# Designing a minibinder for a bacterial DUF86 domain-containing protein

The target is a DUF86 domain-containing protein from bacteria: MVDRRIIAEKVDSVERSLKRVRSRRQDIVIFHLMQAVQGCIDLAAHVVSDEEMGLAASTHDFFYLLSDNGVVPRDLCERMIKAVGFRNLVAHEYAKLDLEKVYAIATDGIDDIGEFLRVMVRRYV

The starting binder is: MDFMTKMFIETAKGLSPKDRKELIEFYLASNKLGSALKQNGVKSPEGKKALKELSELFEKVKKNL

Co-folded model of the target and the binder:
Amino acid sequence: MVDRRIIAEKVDSVERSLKRVRSRRQDIVIFHLMQAVQGCIDLAAHVVSDEEMGLAASTHDFFYLLSDNGVVPRDLCERMIKAVGFRNLVAHEYAKLDLEKVYAIATDGIDDIGEFLRVMVRRYV
Amino acid sequence: MDFMTKMFIETAKGLSPKDRKELIEFYLASNKLGSALKQNGVKSPEGKKALKELSELFEKVKKNL
């Protein structure tokens, strides 16, 4: 007859191991999002400057200027602005964030970045 | 030490060699795009190549997540 206390201890140990593995994968996703958003900001800023689309007062303005000039659809512009806001939140508040909620938002942001990069490749490559 | 550097170091800890290599490759590709845009512009052959390469690498990274 298996001791229920031993089973409970083994279940708890497995759960701790799974949390550790999940945490590492979450950090990888969040880091890739953070780097990719910065790359998109840099890309937008250089295109806005090279194409003389106007002066930007904020990072958000780069994306609005791209949209106003027909480079990206407005809805994609707004999703990229949300991704910038999320990246700023993570950069300033990382230690205070619920990483599981942050990870869920980050996975959605990954798809938006992919779409933005494909639009920019189609336009300029 | 800025946040992105600190985050890179902490994220790289405990990664497999494959995952670490992928992390570094994307970081370097992003820097190459920034340099190509600054030096040559987005319409240049160098800018176009760097943008295409970053987009392709991002799709590869996305598949591994």
């Amino acid at each position: 007859m298996v001791d229920r206390r031993i089973i409970a201890e083994k279940v708890d140990s497995v759960e701790r191991s799974l949390k550790r593995v999940r945490s590492r994968r979450q950090d990888i996703v969040i880091f890739h999002l953070m780097q990719a958003v910065q790359g998109c900001i840099d890309l937008a800023a250089h295109v806005v400057s090279d194409e003389e689309m106007g002066l930007a007062a904020s990072t958000h303005d780069f994306f609005y200027l791209l949209s106003d000039n027909g480079v990206v659809p407005r809805d994609l512009c707004e999703r990229m602005i949300k991704a910038v806001g999320f990246r700023n939140l993570v950069a300033h508040e990382y230690a205070k964030l619920d990483l599981e909620k942050v990870y869920a938002i980050a996975t959605d942001g990954i798809d938006d970045i992919g779409e933005f990069l494909r639009v920019m490749v189609r336009r300029y490559v | 030490m800025d946040f992105m550097t600190k985050m890179f170091i902490e994220t790289a800890k405990g990664l497999s060699p494959k995952d670490r290599k992928e992390l570094i490759e994307f970081y370097l590709a992003s820097n190459k795009l920034g340099s190509a845009l600054k030096q040559n512009g987005v319409k240049s052959p160098e800018g176009k190549k760097a943008l295409k390469e970053l987009s392709e690498l991002f799709e590869k990274v996305k598949k591994n997540l």

All structures and effects on binding described here are computed rather than measured.

## The loop before helix 3, and helix 3 itself

Q: Binder Val42 rests against target Val47 and Tyr124, and its backbone hydrogen-bonds to target Asp50. What does Val42 to Asn do?

A: Predicted affinity falls sharply, so the starting binder remains the parent sequence. Asn touches target His46, Val47 and Asp50, but loses Tyr124 and the hydrogen bond. A polar amide probably suits this nonpolar patch poorly.

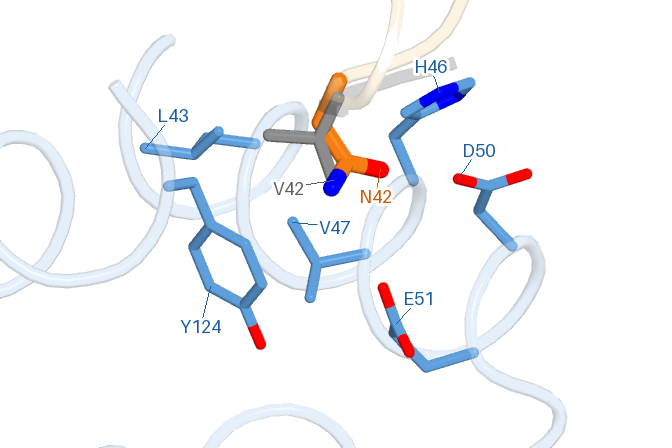
Val42 to Asn, with the old side chain gray, the new one orange, and target residues including Val47, Asp50 and Tyr124 blue. Here and below, any dashes link polar atoms that lie close in one sampled model; the discussion ignores those that don't recur across predictions.

Q: Binder Glu59, on helix 3, forms a salt bridge with target Arg118. How does Glu59 to Asp fare?

A: Predicted affinity holds steady, and Glu stays. The shorter acid makes the same bridge.

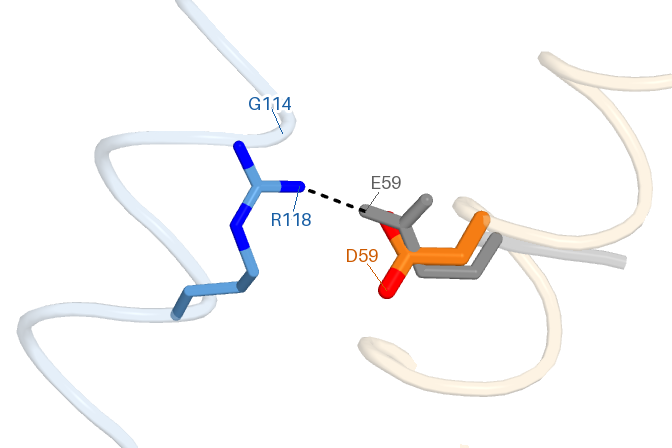
Glu59 to Asp beside target Gly114 and Arg118.

Q: Binder Leu54, also on helix 3, has no lasting contact with the target. What follows from Leu54 to Phe?

A: This design is expected to be a stronger binder and becomes the parent sequence. Phe reaches target Gly39 and Leu117, although binder Tyr27 eases away from target Gln35. The larger ring probably fills space beside the glycine that Leu leaves empty.

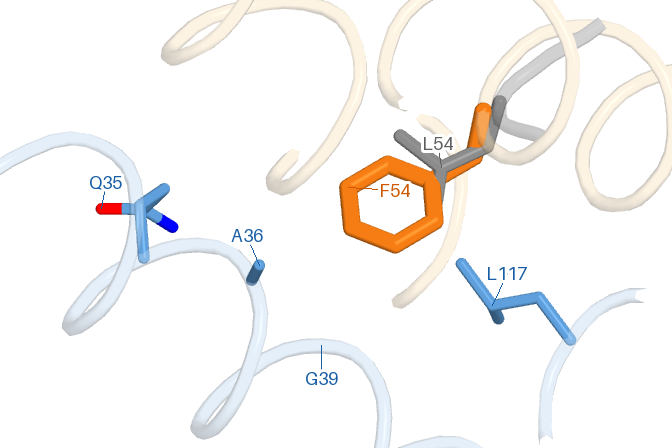
Leu54 to Phe near target Gly39 and Leu117.

Q: With binder Phe54 now against target Gly39 and Leu117, what does Phe54 to Ser do?

A: Predicted affinity falls steeply, and Phe is retained. Ser loses both contacts. Binder Tyr27 returns to target Gln35, but binder Ser30 loses its hydrogen bond to that residue, and binder Phe3 leaves target Val90. Together, Leu, Phe and Ser suggest that this site rewards a nonpolar side chain large enough to reach the target.

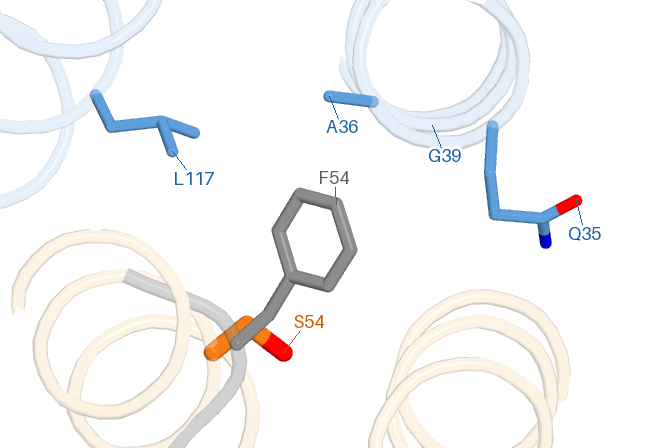
Phe54 to Ser near target Gly39 and Leu117.

## Helix 2 and the rim of the interface

Q: Binder Tyr27, on helix 2, only grazes target Phe31 and Gln35. What comes of Tyr27 to Phe?

A: Predicted affinity is about the same, so Tyr remains. The new ring settles against target Phe31, but neither that contact nor the missing hydroxyl seems to matter much.

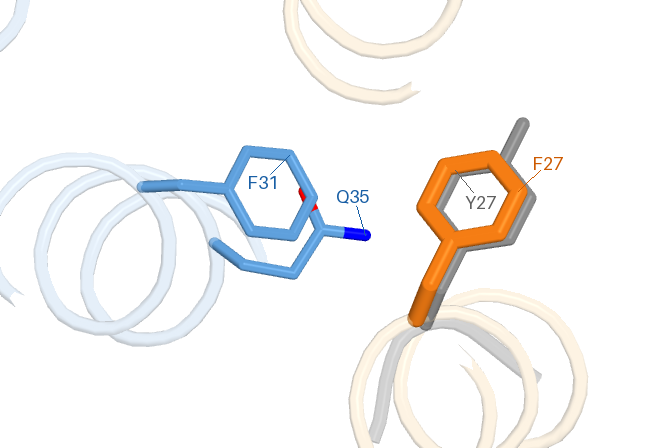
Tyr27 to Phe beside target Phe31 and Gln35.

Q: Binder Lys52, on helix 3, leans on Val125, the target's last residue. How does Lys52 to Leu fare?

A: The round leaves predicted affinity level and the parent sequence unchanged. Leu touches the same valine, probably doing what the carbon chain of Lys already does.

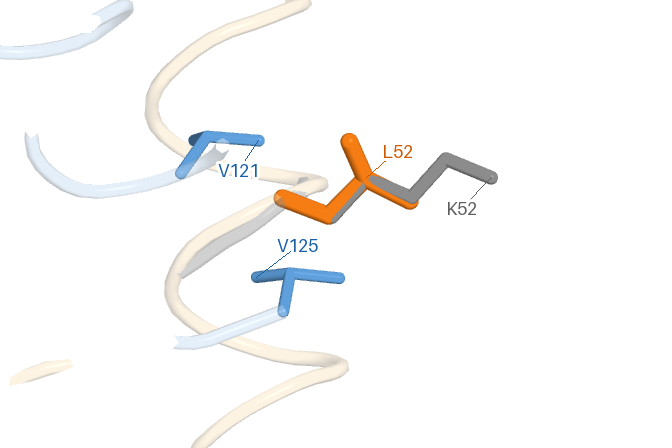
Lys52 to Leu near target Val121 and Val125.

Q: Binder Asn64, at the end of helix 3, has a backbone hydrogen bond with target Arg25. What does Asn64 to Gln do?

A: Expected binding hardly changes, and Asn stays. The bond persists, as is plausible for one made through the backbone.

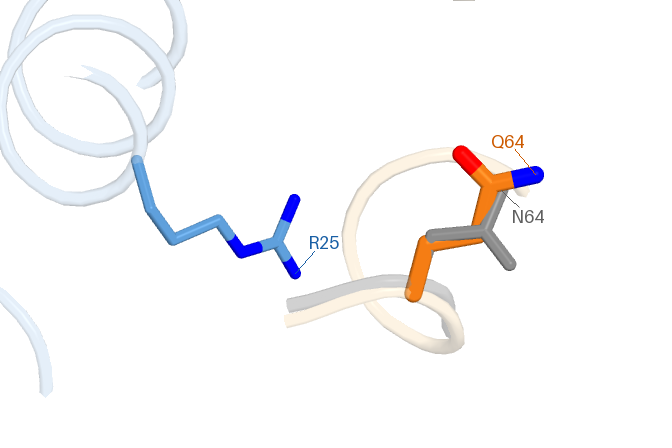
Asn64 to Gln beside target Arg25.

Q: Binder Leu15, in the loop after helix 1, touches target Ile28. What follows from Leu15 to Phe?

A: Predicted affinity is much as before, so Leu is kept. Phe adds contacts with target Arg24 and Asp27, but binder Met7 loses target Met34, binder Thr11 loses target Ile28, and binder Ser30 loses its bond to target Gln35. Gains and losses may cancel.

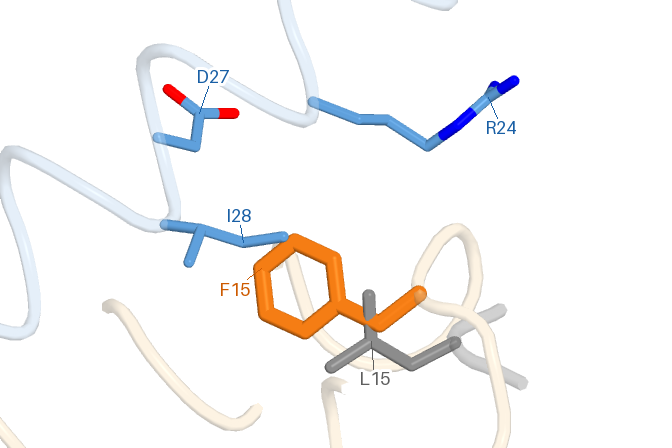
Leu15 to Phe near target Arg24, Asp27 and Ile28.

Q: Binder Lys43, in the loop before helix 3, forms a salt bridge with target Glu51 and touches target Tyr124. What comes of Lys43 to Asn?

A: The design is expected to bind about equally well, and the mutation is dropped. Asn gives up Tyr124 but hydrogen-bonds to Glu51, so a neutral polar partner may suffice here.

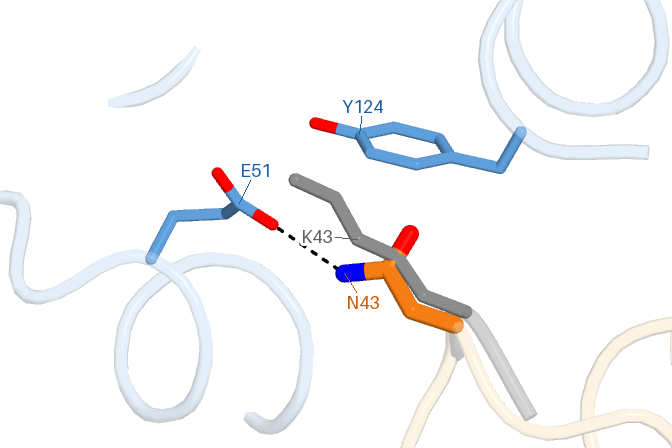
Lys43 to Asn beside target Glu51 and Tyr124.

Q: Binder Glu22, on helix 2, just brushes target His32. How does Glu22 to Gln fare?

A: Predicted affinity stays level, and Glu remains. Gln makes equally faint contact, suggesting that the charge contributes little in this parent sequence.

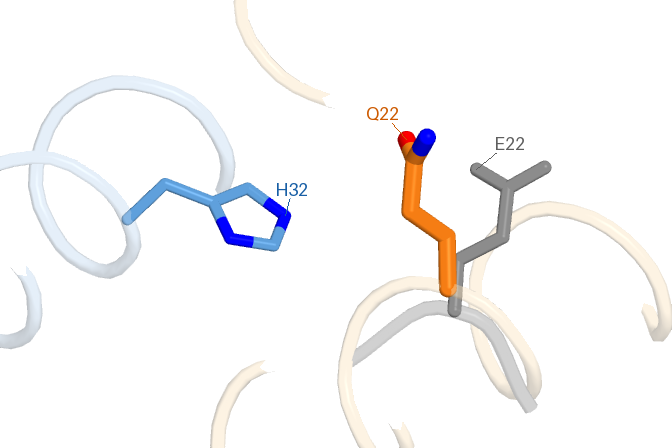
Glu22 to Gln beside target His32.

## The target-facing sides of helices 2 and 3

Q: Binder Leu23, on helix 2, lies against target Phe31 and His32. What does Leu23 to Val do?

A: Predicted affinity rises, and Val23 joins Phe54 in the parent sequence. Val keeps target Phe31 and trades His32 for Ile28, while binder Met4 gains target Gln38. The shorter side chain may let the helices seat more snugly.

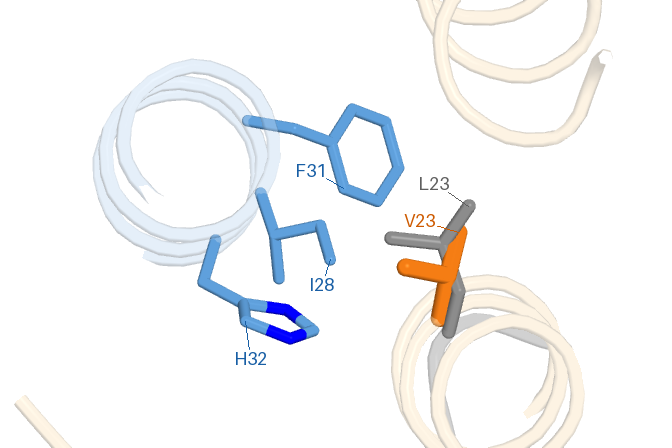
Leu23 to Val near target Ile28, Phe31 and His32.

Q: Binder Glu59 still pairs with target Arg118. What follows from Glu59 to Arg?

A: There is little change in predicted affinity, and Glu is retained. Arg loses the salt bridge and finds no stable partner on the target. Since Glu, Asp and Arg perform alike, the bridge probably adds little, perhaps because water competes for its charges.

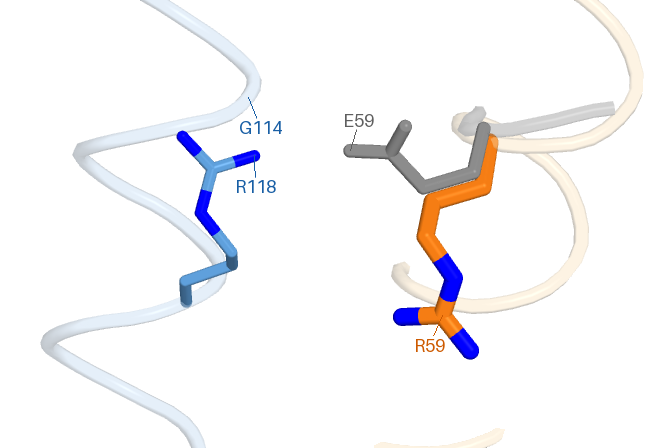
Glu59 to Arg beside target Gly114 and Arg118.

Q: Binder Ser30, on helix 2, touches target Gln35 and hydrogen-bonds to it. What comes of Ser30 to Gly?

A: The result is expected to be a stronger binder, so Gly30 is carried forward. Gly scarcely meets target Gln35, but binder Phe26 and Tyr27 now make backbone hydrogen bonds to it, and binder Leu33 reaches target Gly39. Glycine usually destabilizes helices, yet removing the side chain here seems to give Gln35 access to the binder's backbone.

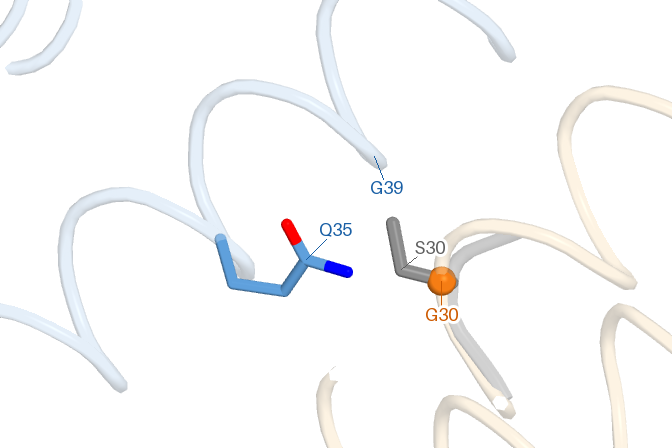
Ser30 to Gly near target Gln35 and Gly39.

Q: Binder Leu37, further along helix 2, contacts target Asp42, Leu43 and His46. How does Leu37 to Val fare?

A: Predicted affinity barely moves, and Leu stays. Val keeps Leu43 and His46 but loses Asp42, while target Gln35 swaps a hydrogen bond with binder Phe26 for one with binder Asn31. The remaining packing appears sufficient.

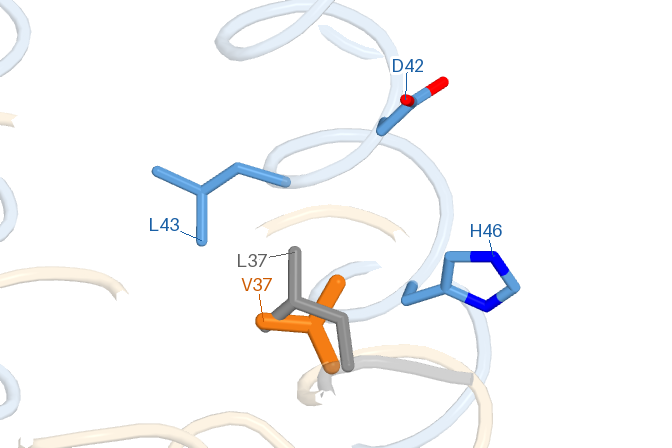
Leu37 to Val near target Asp42, Leu43 and His46.

## Helix 1 and target Phe31

Q: Binder Met4 sits against target Phe31, Met34, Gln35 and Gln38. What does Met4 to Leu do?

A: Expected binding is about the same, so Met is kept. Leu touches the same residues, probably because it offers similar nonpolar bulk.

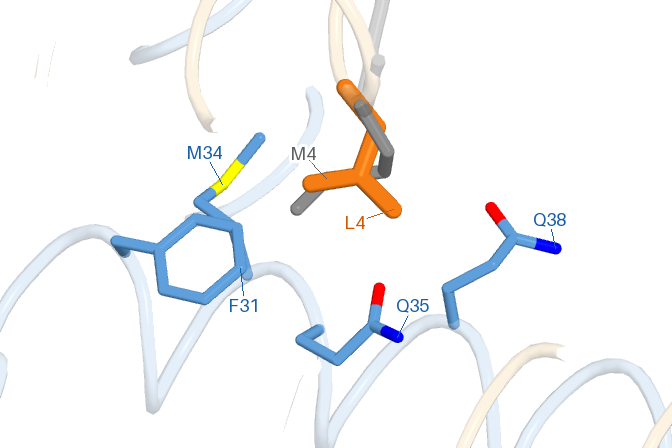
Met4 to Leu near target Phe31, Met34, Gln35 and Gln38.

Q: Binder Phe8 rests on target Phe31. What follows from Phe8 to Trp?

A: This design is expected to be a weaker binder, and Phe remains. Trp still touches target Phe31, but binder Phe26 loses its backbone hydrogen bond to target Gln35. The larger ring may nudge helix 2, though the contacts do not establish this.

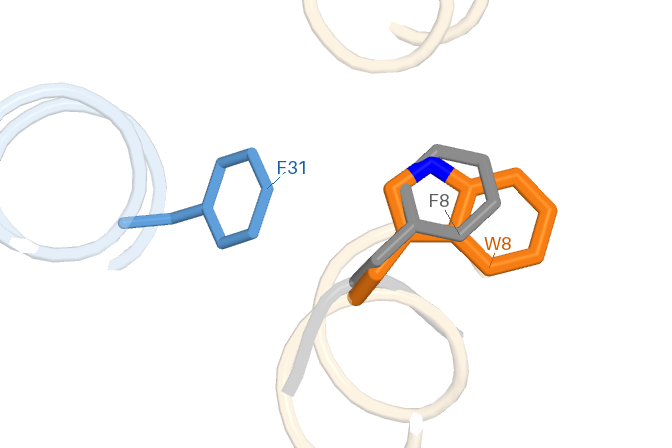
Phe8 to Trp beside target Phe31.

## The whole interface

The best design combines Leu54 to Phe, Leu23 to Val and Ser30 to Gly. It is expected to be a much stronger binder than the start, and its interface is modelled with confidence.

Its sequence is: MDFMTKMFIETAKGLSPKDRKEVIEFYLAGNKLGSALKQNGVKSPEGKKALKEFSELFEKVKKNL

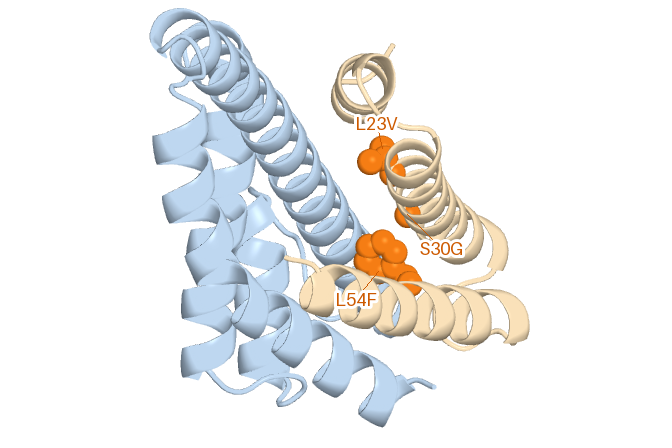
The final complex, with the target pale blue, the binder pale orange and the side chains that differ from the start as orange spheres.

The predictions favor a largely nonpolar binding face. Binder Met4, Met7, Phe8 and Val23 gather around target Phe31; binder Phe54 and Phe58 cover target Ala36 and Leu117; and binder Leu37, Val42 and Leu51 meet the patch around target Leu43 and Val47. Of these, Met7, Leu51 and Phe58 are supported by modelled contacts alone.

On the binder, they favor a large aromatic side chain at 54, compact nonpolar ones at 23 and 42, Phe at 8, and Gly at 30 to leave room for target Gln35. They tolerate the nonpolar swaps tried at 4, 15 and 37, and loss of the original charge at 22, 43, 52 or 59. They argue against a small polar residue at 54, Asn at 42 and the extra bulk of Trp at 8.